Interviewer: The target is a bacterial sulfur relay protein of the TusE/DsrC/DsvC family: MPTVEFEGNTYNVDEDGFIDDYSNWNEDWMRHVKTTEGIEELTDEHFKVVTVLQEYYKKNGIAPMVRILSKVTGYKLKYIYELFPSGPGKGACKMAGLPKPTGCV

The starting design is a 90-residue minibinder: DHHSPYAQSMNAWLKRGGRLVIQFDAEVLTRRDVRRLDRFIRSRHSDVELVRTPYYVVFTLNGVDRMSRAEIERIKRDVRRLFDRLLAAQ

How does it sit on the target?

Designer: It lays its strands and nearby loops across a target loop, Gly61 to Met65, and the helices on either side. Binder Trp13, Lys15 and Val21 gather around target Ile62, while binder Asn11 and Gln23 meet target Met65. Binder Tyr55 and Tyr56 rest against the helices, and binder Asp25 and Glu27 pair with target Arg67 and Lys71. Every structure and outcome here is a computed prediction, untested by experiment.

Interviewer: With that as the baseline, what do p.Asn11Leu and p.Gln23Trp do together, on the first and second strands?

Designer: Predicted binding is weaker. Binder Asn11 touches target Met65, and binder Gln23 hydrogen bonds to target Tyr56 and the backbone of Ala63 and Met65. The mutant has no reliable placement. Tryptophan probably cannot reproduce those bonds, though the two mutations cannot be judged separately.

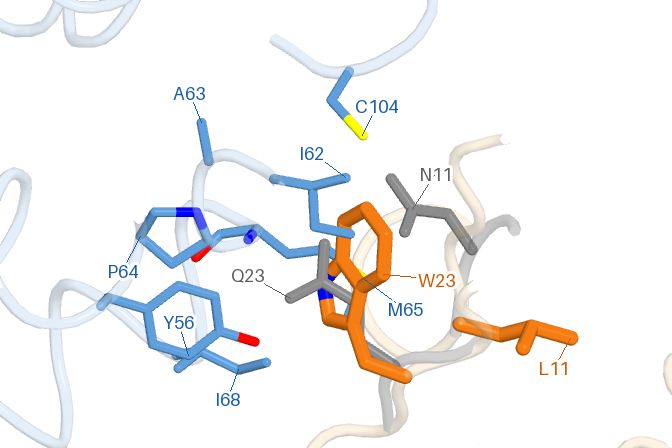
Mutations p.Asn11Leu and p.Gln23Trp overlaid on the earlier pose, with old side chains gray, new ones orange and target residues, including Tyr56, Ala63 and Met65, blue. Only one of the repeated predictions is pictured each time, with dashes for its possible hydrogen bonds; the text follows the consensus of the predictions, so the two can differ.

Interviewer: What about p.Arg19Ile, on the second strand?

Designer: Predicted affinity is about the same, so the baseline stays. Neither side chain keeps a steady contact with the target, which may be why losing the charge matters little.

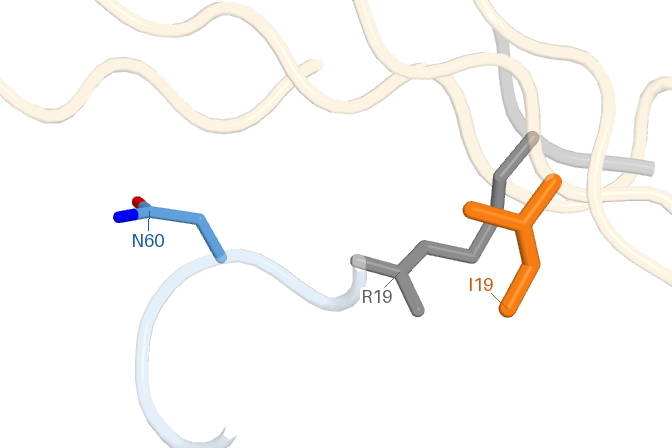
Mutation p.Arg19Ile, with target Asn60.

Interviewer: And p.Glu27Arg, in the loop after that strand?

Designer: This design is less likely to bind, by the model. Binder Glu27 forms a salt bridge with target Lys71, and with arginine the pose becomes uncertain. A positive side chain is probably unwelcome beside the target's positive Arg67 and Lys71.

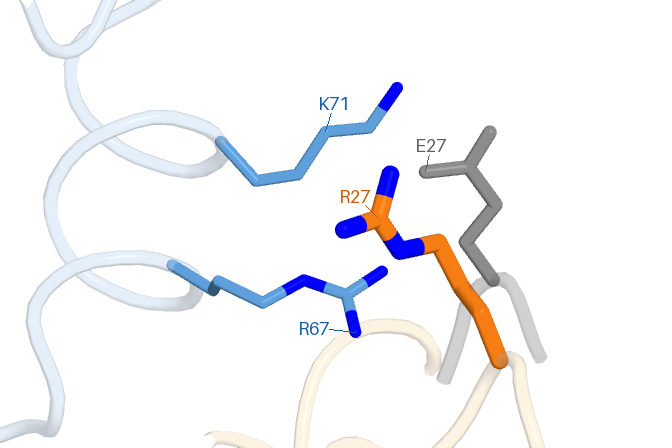
Mutation p.Glu27Arg, with target Arg67 and Lys71.

Interviewer: How does p.Gln23Lys fare on its own?

Designer: Predicted affinity is lower, and no dependable pose emerges. Glutamine's amide both donates and accepts hydrogen bonds, which suits the exposed backbone of the target loop. Lysine can only donate, and would bring a charge in among target Ile62, Pro64, Met65 and Ile68.

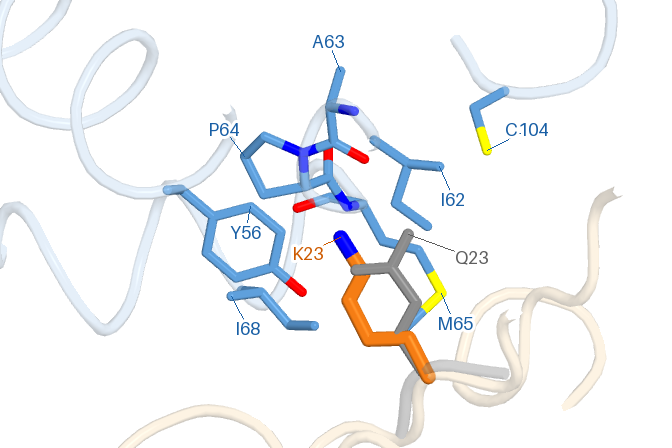
Mutation p.Gln23Lys overlaid on the earlier pose, with target Tyr56, Ile62 to Met65, and Ile68.

Interviewer: What happens with p.Ser9Tyr, in the loop before the first strand?

Designer: Predicted binding is stronger, and this becomes the baseline. Serine only grazes target Met65 and Arg67, whereas tyrosine lies against Arg67. Binder Glu27 also gains a salt bridge to that arginine. Aromatic rings pair well with arginine's flat charged group, so either contact could contribute.

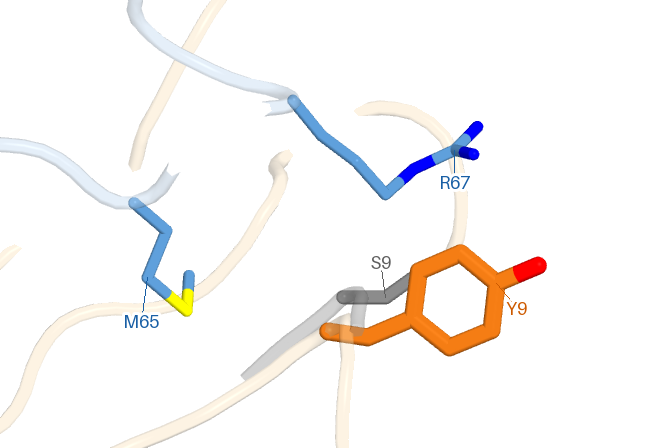
Mutation p.Ser9Tyr, with target Met65 and Arg67.

Interviewer: And p.Tyr56Met, on the binder's fourth strand?

Designer: Predicted affinity is far lower. The binder's tyrosine sits against the target's own Tyr56 and Ile68, and with methionine the model cannot place the binder with confidence. A flexible hydrophobic chain seems a poor substitute for a broad, rigid ring.

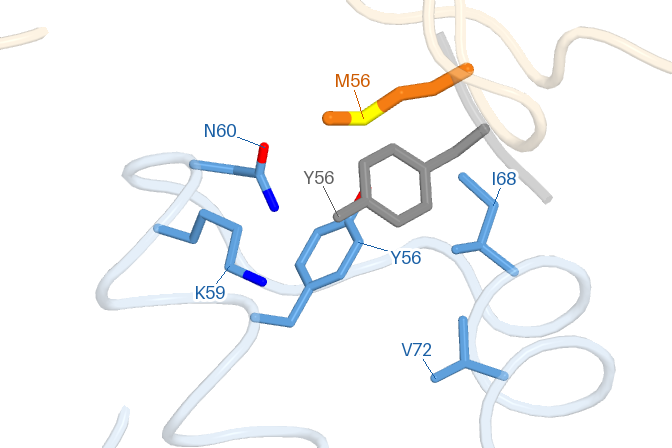
Binder mutation p.Tyr56Met, with target Tyr56, Ile68 and Val72.

Interviewer: What does p.Tyr9Ile do?

Designer: Predicted binding is essentially unchanged, and tyrosine stays. Isoleucine loses the contact with target Arg67 and the binder shifts. Binder Tyr6 now meets that arginine, and binder Gln8 moves from it to target Met65, while binder Asn11 and Trp13 lose target Met65 and Ile62, respectively. The gains and losses may cancel.

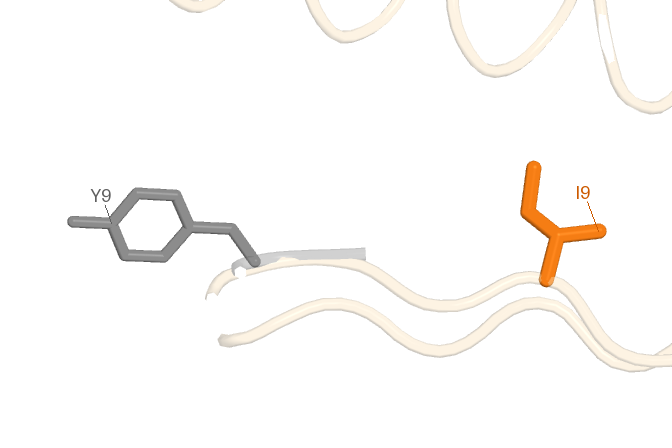
Mutation p.Tyr9Ile, with the earlier binder overlaid on the new pose.

Interviewer: How about p.Asp25Thr, on the second strand?

Designer: The model finds it more likely to bind, making it the new baseline. Aspartate's salt bridges to target Arg67 and Lys71 give way to threonine's packing against Arg67 and Ile68, and binder Gln23 gains contact with that isoleucine too. Binder Gln8 loses target Arg67, and binder Lys15 loses target Ile62. Threonine favors strands and offers a methyl group, which may suit this partly hydrophobic spot better than a charge.

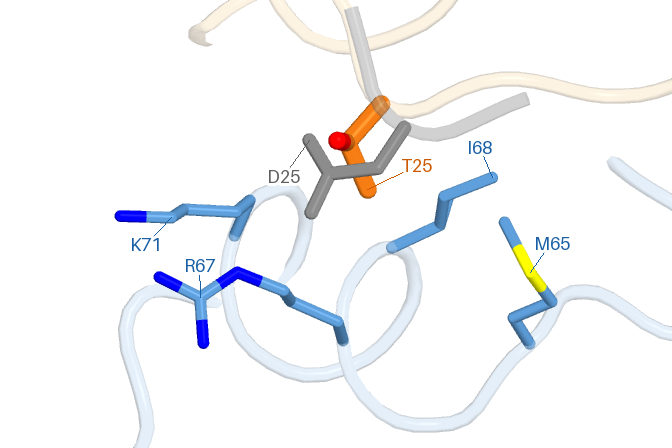
Mutation p.Asp25Thr, with target Met65, Arg67, Ile68 and Lys71.

Interviewer: What comes of pairing p.Trp13Gln with p.Lys15Ala, on the first strand?

Designer: Predicted affinity is higher, and both join the baseline. Tryptophan lies against target Ile62, Thr102 and Gly103; glutamine keeps the Ile62 contact and hydrogen bonds to Thr102. Alanine still touches target Gly61 but gives up lysine's bond to its backbone. Binder Gln23 also gains a bond to the backbone of target Met65. Smaller side chains may let the strand settle better, but neither mutation can take the credit alone.

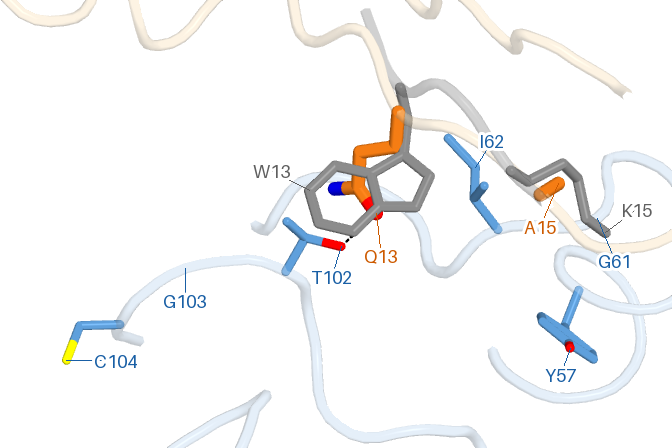
Mutations p.Trp13Gln and p.Lys15Ala, with target Gly61, Ile62, Thr102 and Gly103.

Interviewer: From there, what does p.Tyr9Leu do?

Designer: It leaves predicted affinity about level and is not kept. Leucine rests on target Arg67 as tyrosine does, so that contact needs no ring. Binder Tyr6 adds a backbone hydrogen bond to the arginine and touches target Leu77 and Tyr81, without evident benefit.

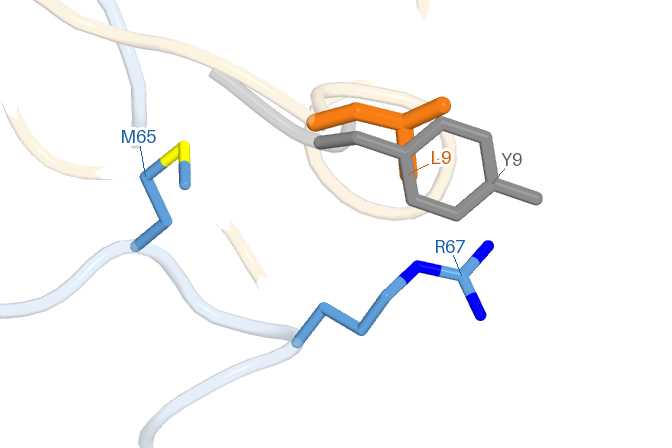
Mutation p.Tyr9Leu, with target Met65 and Arg67.

Interviewer: And an acid there, p.Tyr9Asp?

Designer: The design is about as likely to bind as the baseline, by the model. Aspartate forms a salt bridge with target Arg67 while binder Glu27 loses its own, so the arginine appears simply to change partners.

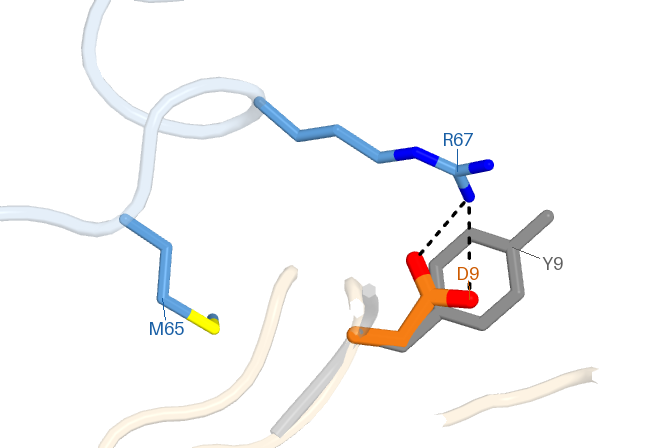
Mutation p.Tyr9Asp, with target Met65 and Arg67.

Interviewer: What about p.Gln23Arg, on the second strand?

Designer: Predicted binding is much weaker, with no trustworthy pose. Arginine is longer than glutamine, charged, and unable to accept hydrogen bonds with its side chain. Like lysine and tryptophan, it probably cannot match the amide's bonds to target Tyr56 and the backbone of Ala63 and Met65.

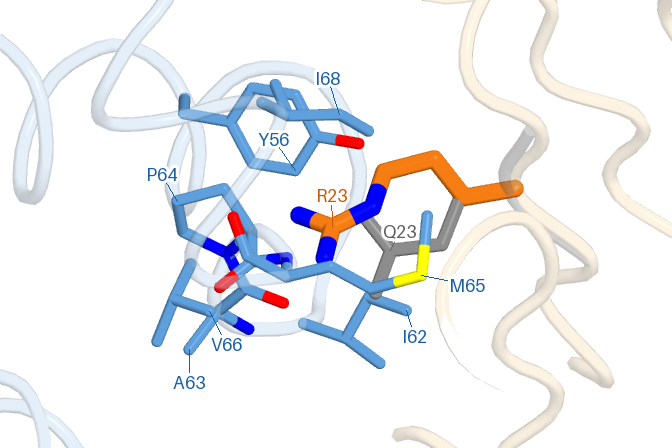
Mutation p.Gln23Arg overlaid on the earlier pose, with target Tyr56, Ile62 to Val66, and Ile68.

Interviewer: How does the binder respond to p.Tyr56His?

Designer: By the model, it is far less likely to bind. Histidine still touches target Tyr56 and Ile68, and even hydrogen bonds to the former, but loses target Val72. Binder Gln23 and Val58 also lose target Ile68 and Asn60, respectively. Taken with methionine, this suggests that the patch needs a large aromatic surface, which an added hydrogen bond does not replace.

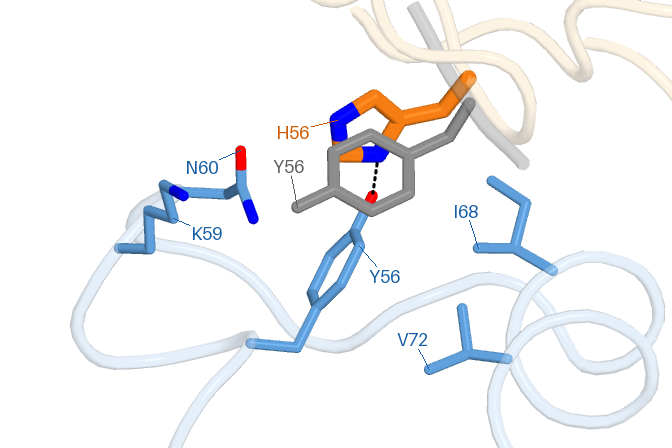
Binder mutation p.Tyr56His, with target Tyr56, Asn60, Ile68 and Val72.

Interviewer: And histidine in the loop, p.Tyr9His?

Designer: There is little change in predicted affinity. Histidine only brushes target Met65 and Arg67. Binder Glu27 loses its bridge to that arginine as binder Gln8 moves against it. The contacts don't explain why histidine matches tyrosine when serine falls short.

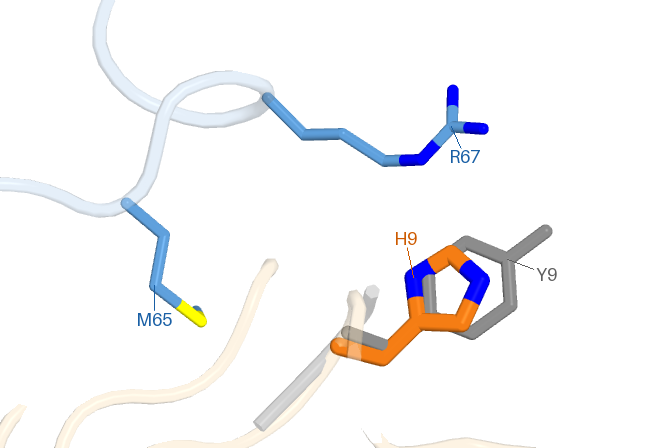
Mutation p.Tyr9His, with target Met65 and Arg67.

Interviewer: What does p.Gln8Glu do next door?

Designer: Predicted binding holds steady, as does the baseline. Glutamine skims target Met65 and Arg67, while glutamate makes a salt bridge with Arg67. Such a pair on a loop may gain little more than it costs to draw the charges away from water.

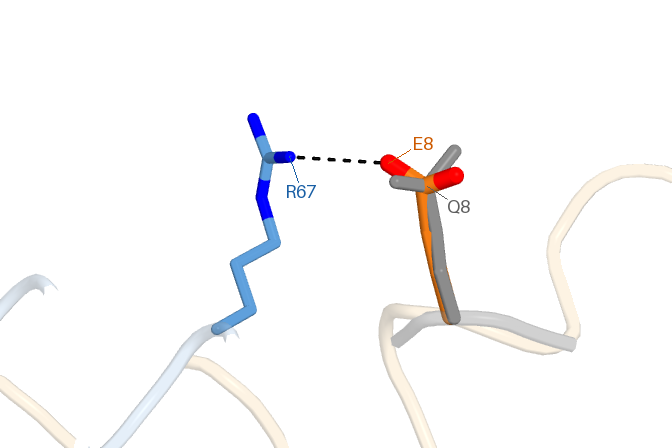
Mutation p.Gln8Glu, with target Arg67.

Interviewer: And p.Ile75Leu, in the binder's second helix?

Designer: Predicted affinity hardly moves. Neither residue has a lasting contact with the target, and swapping similar hydrophobic side chains presumably leaves the fold alone.

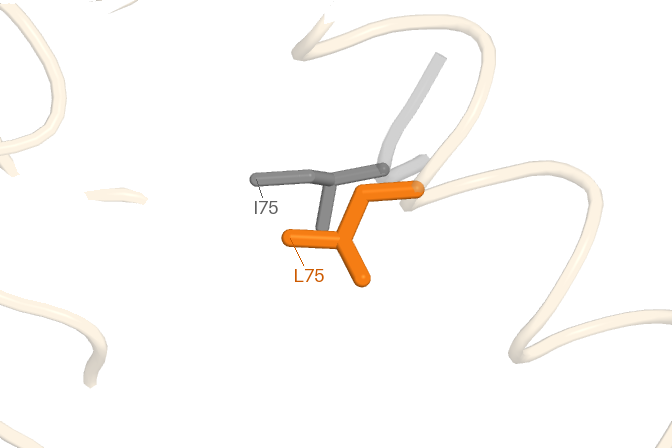
Mutation p.Ile75Leu, with no target residue near enough to show.

Interviewer: How does p.Glu27Trp turn out?

Designer: Predicted binding is far weaker. In this baseline, binder Glu27 bridges both target Arg67 and Lys71. Tryptophan can form neither salt bridge, and the pose is left in doubt. Together with the arginine result, that points to a need for negative charge here.

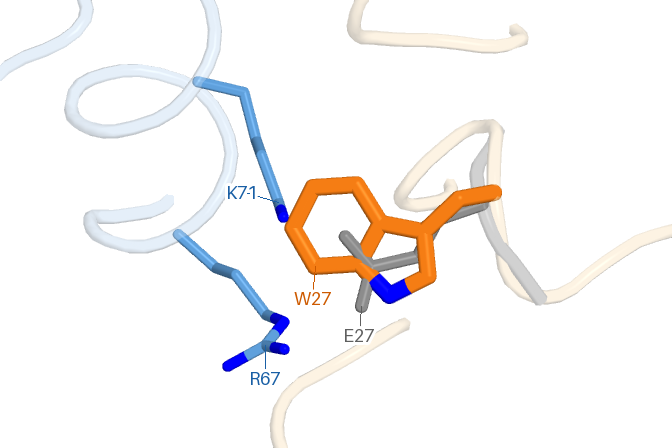
Mutation p.Glu27Trp overlaid on the earlier pose, with target Arg67 and Lys71.

Interviewer: What about p.Gln8Phe with p.Ala15Pro?

Designer: The pair gives much lower predicted affinity. Neither new residue holds a contact, so alanine's touch on target Gly61 is gone. The binder shifts: its Tyr9 leaves target Arg67 for Ile62 and Thr102, and its Asn11 and Gln13 lose target Met65 and Ile62. Proline lacks a backbone amide hydrogen and may disturb the first strand, though phenylalanine could share the blame.

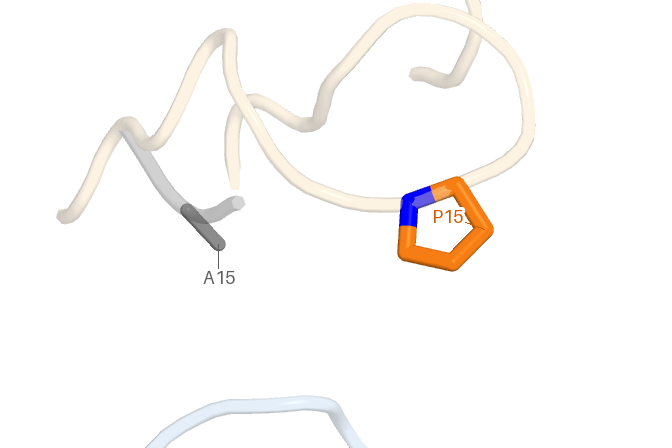
Mutation p.Ala15Pro, with the earlier binder overlaid on the new pose.

Interviewer: And p.Gln8Met with p.Asn11Val?

Designer: This design is less likely to bind, by the model. Methionine grazes target Met65 and Arg67 just as glutamine does, and valine keeps asparagine's contact with target Met65. The contacts do not explain the drop, and neither mutation is isolated.

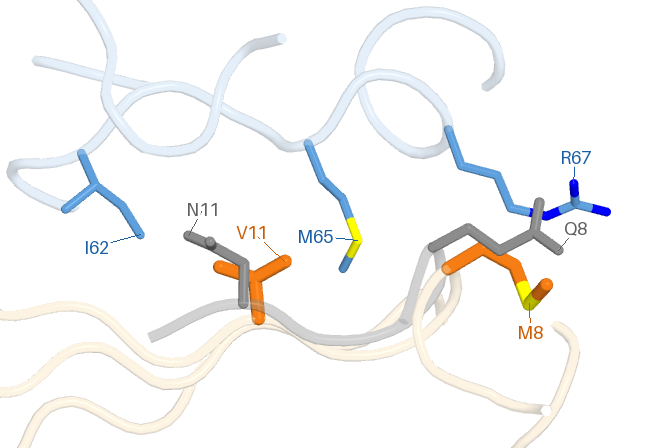
Mutations p.Gln8Met and p.Asn11Val, with target Ile62, Met65 and Arg67.

Interviewer: Which design ranks best overall?

Designer: The one carrying p.Ser9Tyr, p.Trp13Gln, p.Lys15Ala and p.Asp25Thr. Its predicted binding is far stronger than the starting design's, and its interface is modelled with confidence. Its sequence is: DHHSPYAQYMNAQLARGGRLVIQFTAEVLTRRDVRRLDRFIRSRHSDVELVRTPYYVVFTLNGVDRMSRAEIERIKRDVRRLFDRLLAAQ

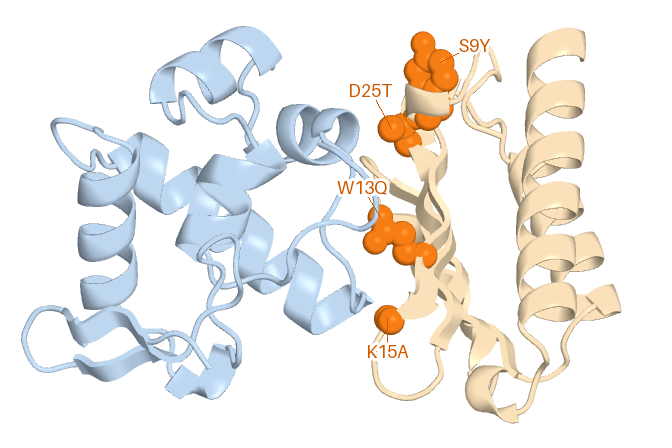
The whole final complex, with the target pale blue, the binder pale orange and the side chains that differ from the start as orange spheres.

Interviewer: So what does this target want from a binder?

Designer: The predictions favor three anchors on the binder. Gln23 offers a neutral amide to target Tyr56 and the backbone of Ala63 and Met65. Binder Tyr56 spreads a large aromatic ring over target Tyr56, Ile68 and Val72. Binder Glu27 supplies a negative charge for target Arg67 and Lys71.

Around these, they favor threonine at binder position 25, against target Arg67, and the combination of binder Gln13 and Ala15, beside target Gly61, Ile62 and Thr102. Binder position 9 is permissive: tyrosine improves on serine, but isoleucine, leucine, aspartate and histidine each do about as well as tyrosine.

On the binder, the predictions argue against positive or bulky side chains at 23, arginine or tryptophan at 27, and smaller or more flexible replacements at 56. Proline at 15 and hydrophobic replacements for Asn11 are suspect too, though they appear only alongside other mutations. An extra contact from the loop around binder positions 6 to 9 does not necessarily raise predicted affinity, so keeping the three anchors comes first.